# Mutating a minibinder against Taylorella primosomal replication protein N

A proline set in a loop, with an arginine on the strand just before it, marks the binding site examined here on primosomal replication protein N from Taylorella.

Target sequence, possibly a single domain: MNIVRLDGVIVEASEIRYSPAQVPILDLILEHSSELDLKHSKRKLNFKIMAQASNSLAEEISKITIGTKLEVTGFLSETRKNSSKLRLLIQSFKKI

Starting 86-residue minibinder: GTKGMTLDERVEYFRPLFLELIEDYAASFPEIAERLRASAEEYAESGEFDAVMKIIGKTDDEDQQYEDVQETMFGFDNALMERLAQ

All structures and binding effects were computed and would need testing by experiment. Each variant carried one binder mutation and was compared with the baseline, the best design up to that point.

## Asp63 to Lys

Asp63, in the binder's fourth helix, formed a salt bridge with target Arg80. With lysine there, predicted binding dropped sharply. No reliable binding arrangement emerged, plausibly because an attractive charge pair had become repulsive.

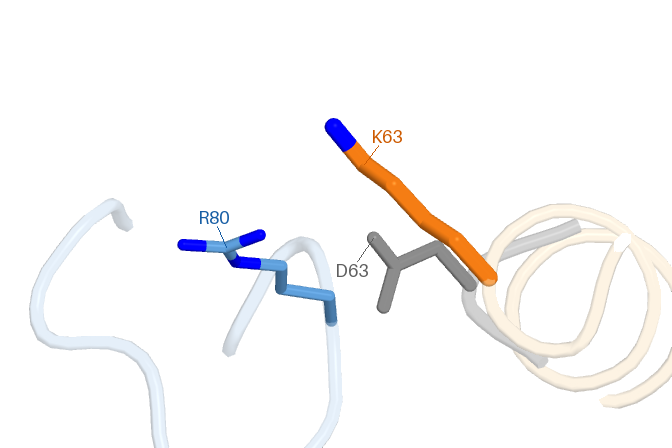
Asp63 to Lys, overlaid on the baseline pose beside Arg80, with the old side chain gray, the new one orange and target residues blue. Throughout, dashed lines are the polar contacts of just the one model drawn; the text goes by what most predictions agree on, which may be fewer bonds.

## Phe74 to Leu

Phe74, also in helix 4, lay against target Gln52, Ala53, Ser54, Leu89 and Ile90, and its backbone hydrogen-bonded to Ser54. The variant's modelled grip neither tightened nor loosened appreciably. Leucine still reached Ser54 and Leu89, and the backbone bond moved to target Asn55. A new hydrogen bond from binder Gln70 to target Arg87 may have offset the reduced packing. Phenylalanine stayed.

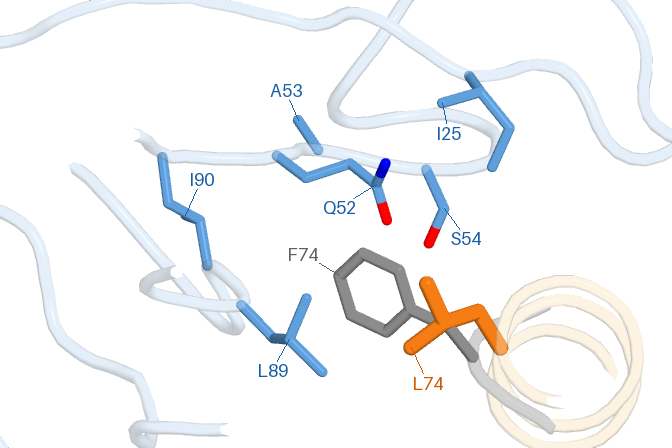
Phe74 to Leu, with target Gln52, Ala53, Ser54, Leu89 and Ile90.

## Phe29 to Tyr

Phe29, in a binder loop, rested on target Phe75 and Gln91. With tyrosine, the computed hold was essentially unchanged. The new ring only grazed Gln91, suggesting that the original packing contributed little. The mutation was not kept.

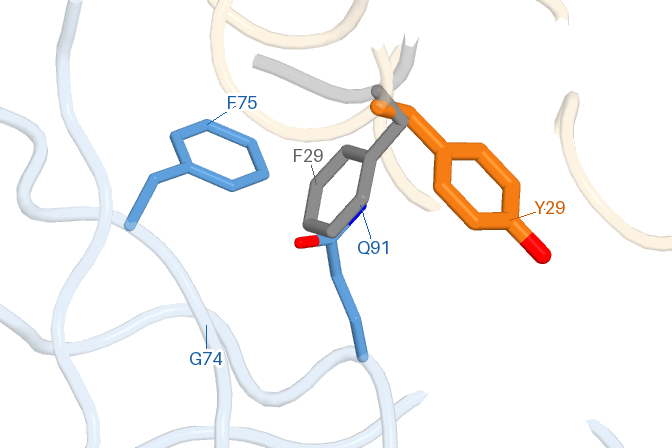
Phe29 to Tyr, with target Gly74, Phe75 and Gln91.

## Asp68 to Trp

Asp68, in helix 4, sat against target Pro20. Predicted binding improved with tryptophan, and this variant became the baseline. Trp68 touched the same proline, whose nonpolar ring probably suited a broad aromatic face better than a carboxylate.

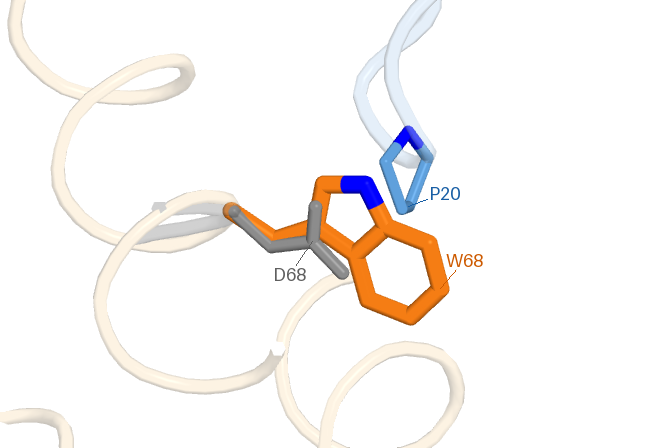
Asp68 to Trp, with target Pro20.

## Asn78 to Gly

Asn78, in helix 4, hydrogen-bonded to target Ser54 and leaned on Asn55. Binding held steady with glycine, according to the model. Gly78 made no lasting contact, so the amide's interactions appeared dispensable in this design. With nothing gained, asparagine remained.

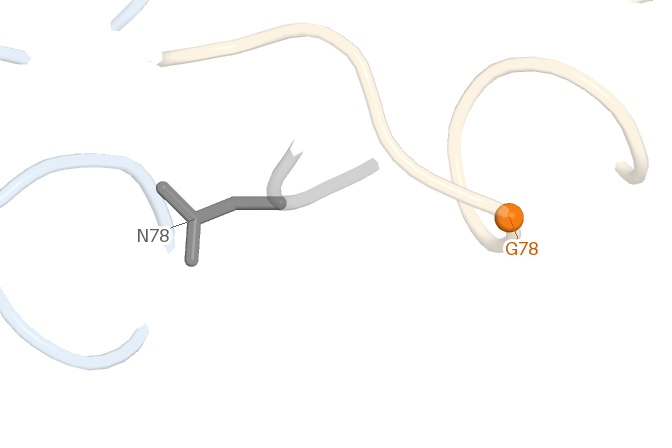
Asn78 to Gly, with the old binder overlaid on the new pose and no target residue close enough to draw.

## Gln70 to Leu

Gln70, in helix 4, hydrogen-bonded to the backbone of target Glu78. The leucine variant's predicted grip loosened, and it was discarded. Leucine packed on target Leu89 but could not replace the amide's bond, and binder Phe74 lost its backbone bond to target Ser54. Nonpolar contact apparently did not repay these losses.

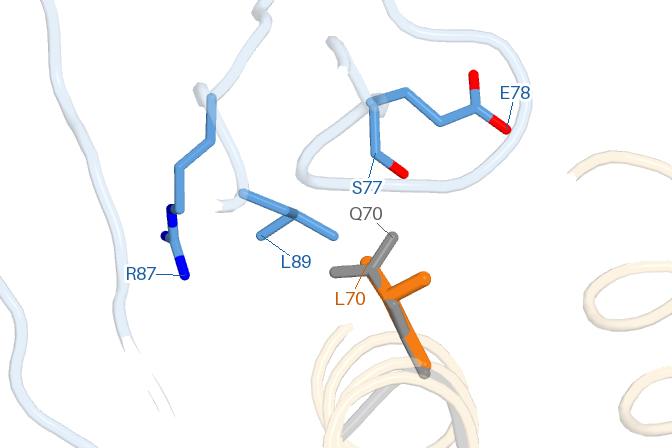
Gln70 to Leu, with target Ser77, Glu78, Arg87 and Leu89.

## Ala79 to Gly

Ala79, in helix 4, just brushed target Asn55. With glycine, the modelled hold was stronger, and the mutation joined Trp68 in the baseline. Gly79 had no persistent target contact, and binder Tyr66 lost its hydrogen bond to target Glu78, so the contacts did not explain the gain.

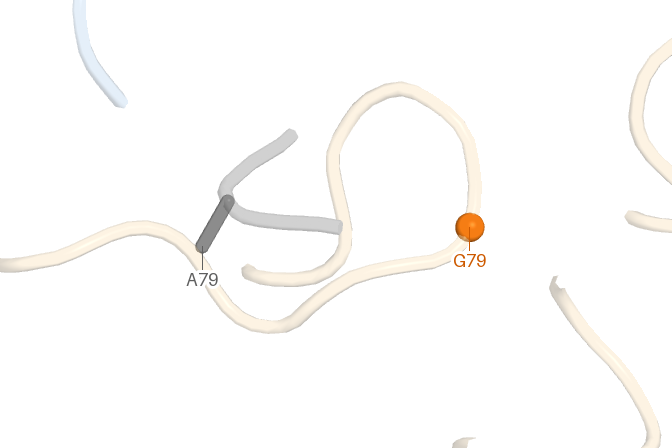
Ala79 to Gly, with the old binder overlaid on the new pose and no target residue within drawing range.

## Phe74 to Leu, alongside Trp68 and Gly79

In the updated baseline, Phe74 still covered target Gln52 through Ser54, Leu89 and Ile90. This time predicted binding deteriorated with leucine, and phenylalanine was retained.

Leu74 packed only on Leu89, with a backbone bond to target Asn55. Binder Phe29, Met73 and Gly75 also lost contacts, although binder Tyr66 and Glu67 regained polar ones. The smaller side chain seemed tolerable only when the surrounding interface compensated, showing how a mutation's effect can depend on its background.

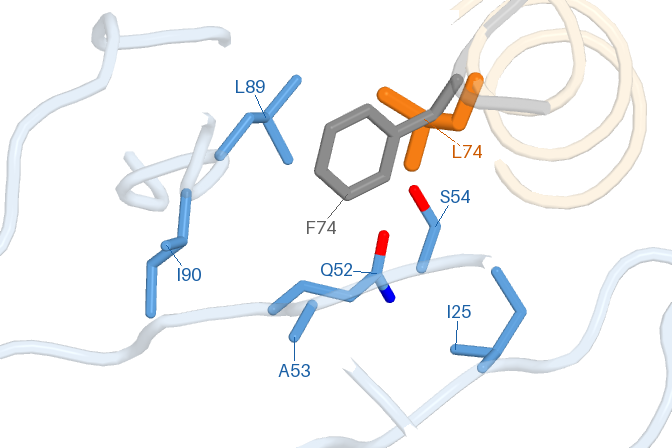
Phe74 to Leu in the updated baseline, with target Gln52, Ala53, Ser54, Leu89 and Ile90.

## Tyr43 to Val

Tyr43, in helix 2, made only glancing contact with target Ala21. Computed binding dropped with valine, which was not adopted. Val43 had no stable target contact. Binder Val52 and Ile55 gained packing on target Pro20, while Phe74 slipped off target Gln52 and Ala53. The large ring may have supported the binder's own helix arrangement.

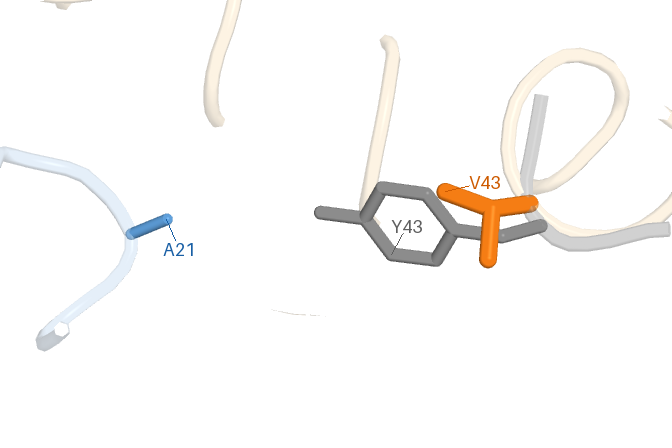
Tyr43 to Val, with target Ala21.

## Asp24 to Ala

Asp24, in helix 1, had no regular contact with the target. The alanine variant's modelled grip loosened, and aspartate stayed. Alanine made no contact either. Binder Phe29 left target Gly74 while Asn78 gained hydrogen bonds to target Ser54, changes that gave no clear reason for the decline.

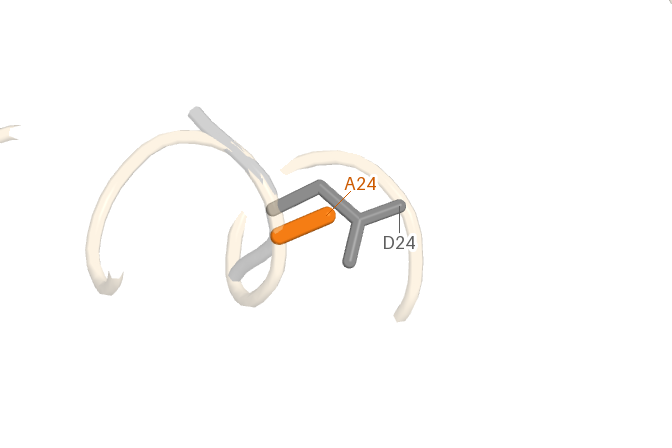
Asp24 to Ala, with no target residue near enough to show.

## Glu41 to Arg

Glu41, in helix 2, likewise lacked a consistent target contact. With arginine, the predicted hold was weaker, and the mutation was dropped. Arg41 found no target partner, and binder Asn78 gained a hydrogen bond to target Ser54. The contacts left the loss unexplained, though added positive charge may have suited this arginine-bearing site poorly.

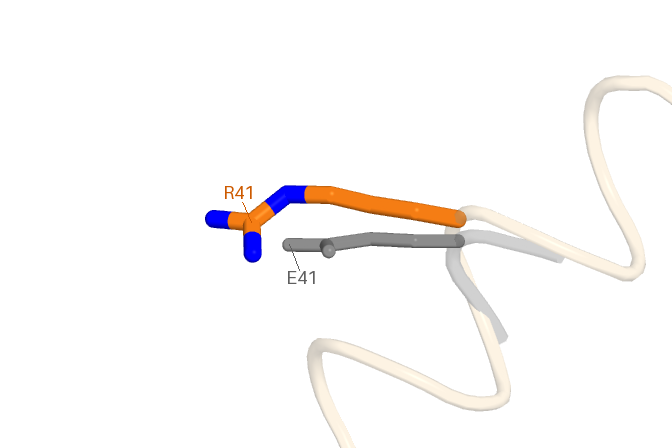
Glu41 to Arg, with no target residue close enough to draw.

## Ile56 to Met

Ile56, in helix 3, packed against target Pro20. Modelled binding deteriorated greatly with methionine, so isoleucine remained. Met56 still touched the proline, while binder Tyr66 lost packing on target Thr79 and gained a bond to Glu78. These shifts hardly accounted for so large an effect. Perhaps the compact, branched isoleucine fitted better than a long, flexible chain.

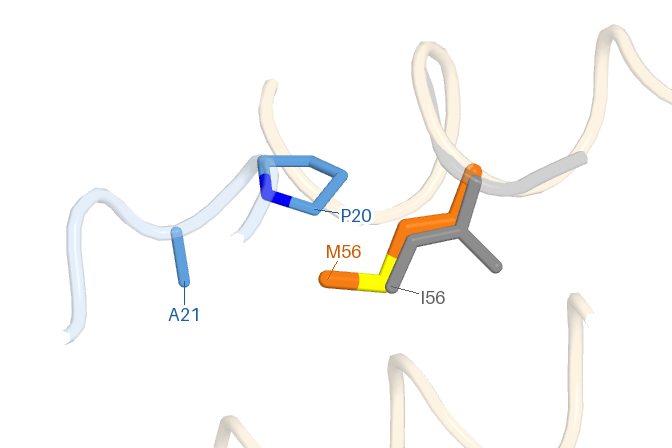
Ile56 to Met, with target Pro20 and Ala21.

## Asp77 to Thr

Asp77, in helix 4, lightly touched target Asn55 and Gln91. Predicted binding rose with threonine, which entered the baseline.

Thr77 itself made no lasting contact. Elsewhere, binder Ile55 gained packing on target Pro20, Glu67 a salt bridge to target Arg17, and Asn78 a hydrogen bond to target Ser54, while binder Phe29, Met73 and Phe74 each lost an interaction. Removing an unpaired charge from the interface edge may have let the binder settle more favorably.

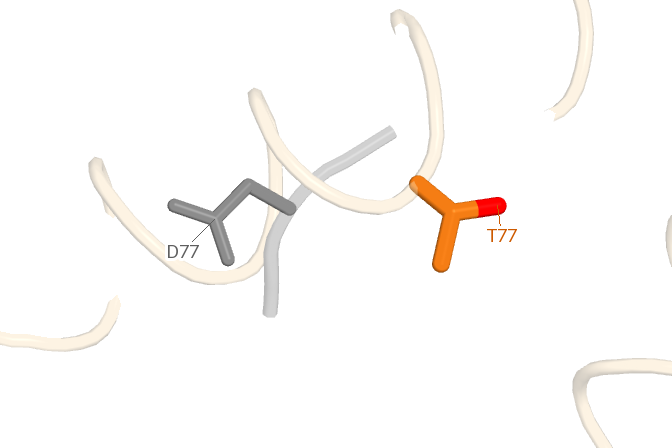
Asp77 to Thr, with the old binder overlaid on the new pose and no target residue near enough to show.

## Glu71 to Arg

Glu71, in helix 4, formed a salt bridge with target Arg17 and packed on Ser19 and Ile25. The arginine variant's computed grip loosened drastically, and it was rejected. Arg71 placed a positive charge beside Arg17, and binder Glu67 also lost its bridge to that residue. Repulsion in place of attraction was the likely cause.

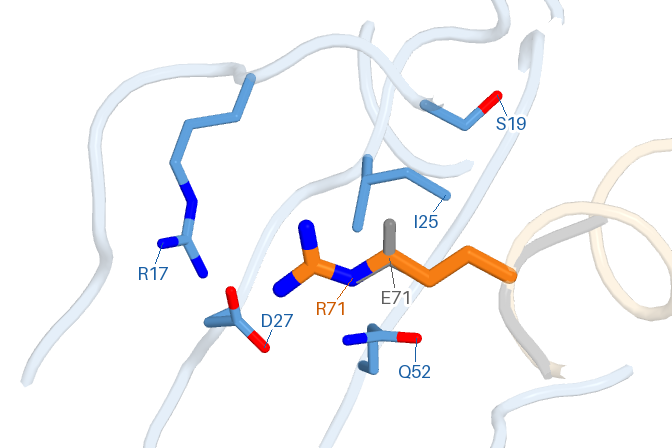
Glu71 to Arg, with target Arg17, Ser19 and Ile25.

## Tyr66 to Phe

Tyr66, in helix 4, hydrogen-bonded to target Glu78 and lay along Glu78, Arg80 and Lys81. With phenylalanine, the predicted hold was about the same. The ring kept that packing and added target Thr79, suggesting that it mattered more than the hydroxyl. Tyrosine stayed.

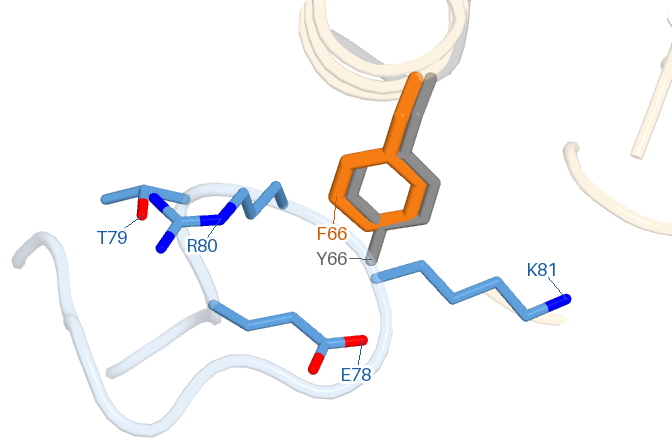
Tyr66 to Phe, with target Glu78, Thr79, Arg80 and Lys81.

## Glu82 to Thr

Glu82, late in helix 4, hydrogen-bonded to the side chain and backbone of target Ser56. Modelled binding deteriorated with threonine, and glutamate was kept. Threonine, probably too short to reach, made no stable contact, and binder Glu67 lost its salt bridge to target Arg17.

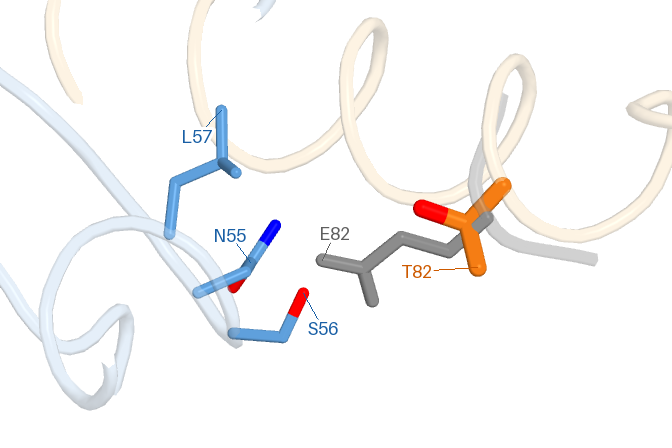
Glu82 to Thr, with target Asn55, Ser56 and Leu57.

## Ile55 to Val

Ile55, in helix 3, rested on target Pro20. Predicted binding held steady with valine. Val55 still reached the proline, so the shorter branched side chain apparently sufficed, although binder Asn78 lost a bond to the backbone of target Ile90. The baseline was unchanged.

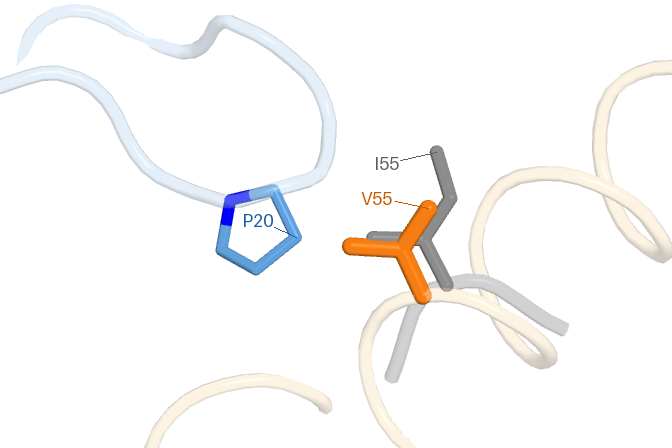
Ile55 to Val, with target Pro20.

## The resulting design

The best design combined Asp68 to Trp, Ala79 to Gly and Asp77 to Thr. It was predicted to bind far better than the starting design, with a confidently modelled interface.

Its sequence: GTKGMTLDERVEYFRPLFLELIEDYAASFPEIAERLRASAEEYAESGEFDAVMKIIGKTDDEDQQYEWVQETMFGFTNGLMERLAQ

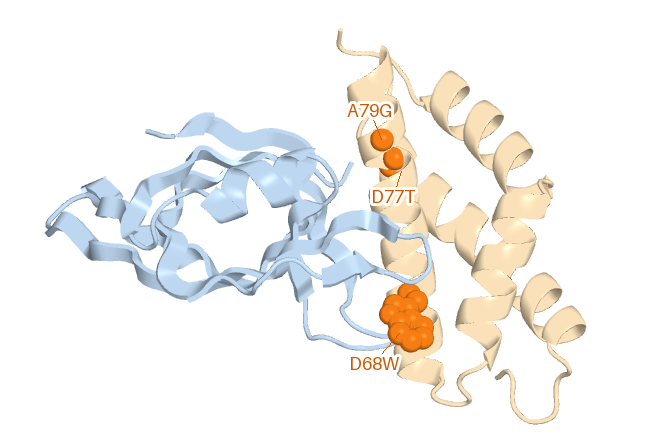
The final complex, with the target pale blue, the binder pale orange and the mutated side chains as orange spheres.

## What this target wants from a binder

The predictions favored acidic side chains facing the target's arginines: binder Asp63 near Arg80, and Glu71, joined by Glu67, near Arg17. Around target Pro20 they favored nonpolar packing, with tryptophan at binder position 68, isoleucine at 56, and isoleucine or valine at 55.

Elsewhere on the binder, phenylalanine was the safer choice at 74, and either tyrosine or phenylalanine served at 66. Gln70 and Glu82 supplied polar side chains long enough to bond to the target's backbone. Threonine at 77 and glycine at 79 were preferred without lasting contacts of their own.

The computed results argued most strongly against positive charge at 63 or 71 and methionine at 56. They also cautioned against treating binder Asp24, Glu41 and Tyr43 as free to change merely because they touched the target little or not at all.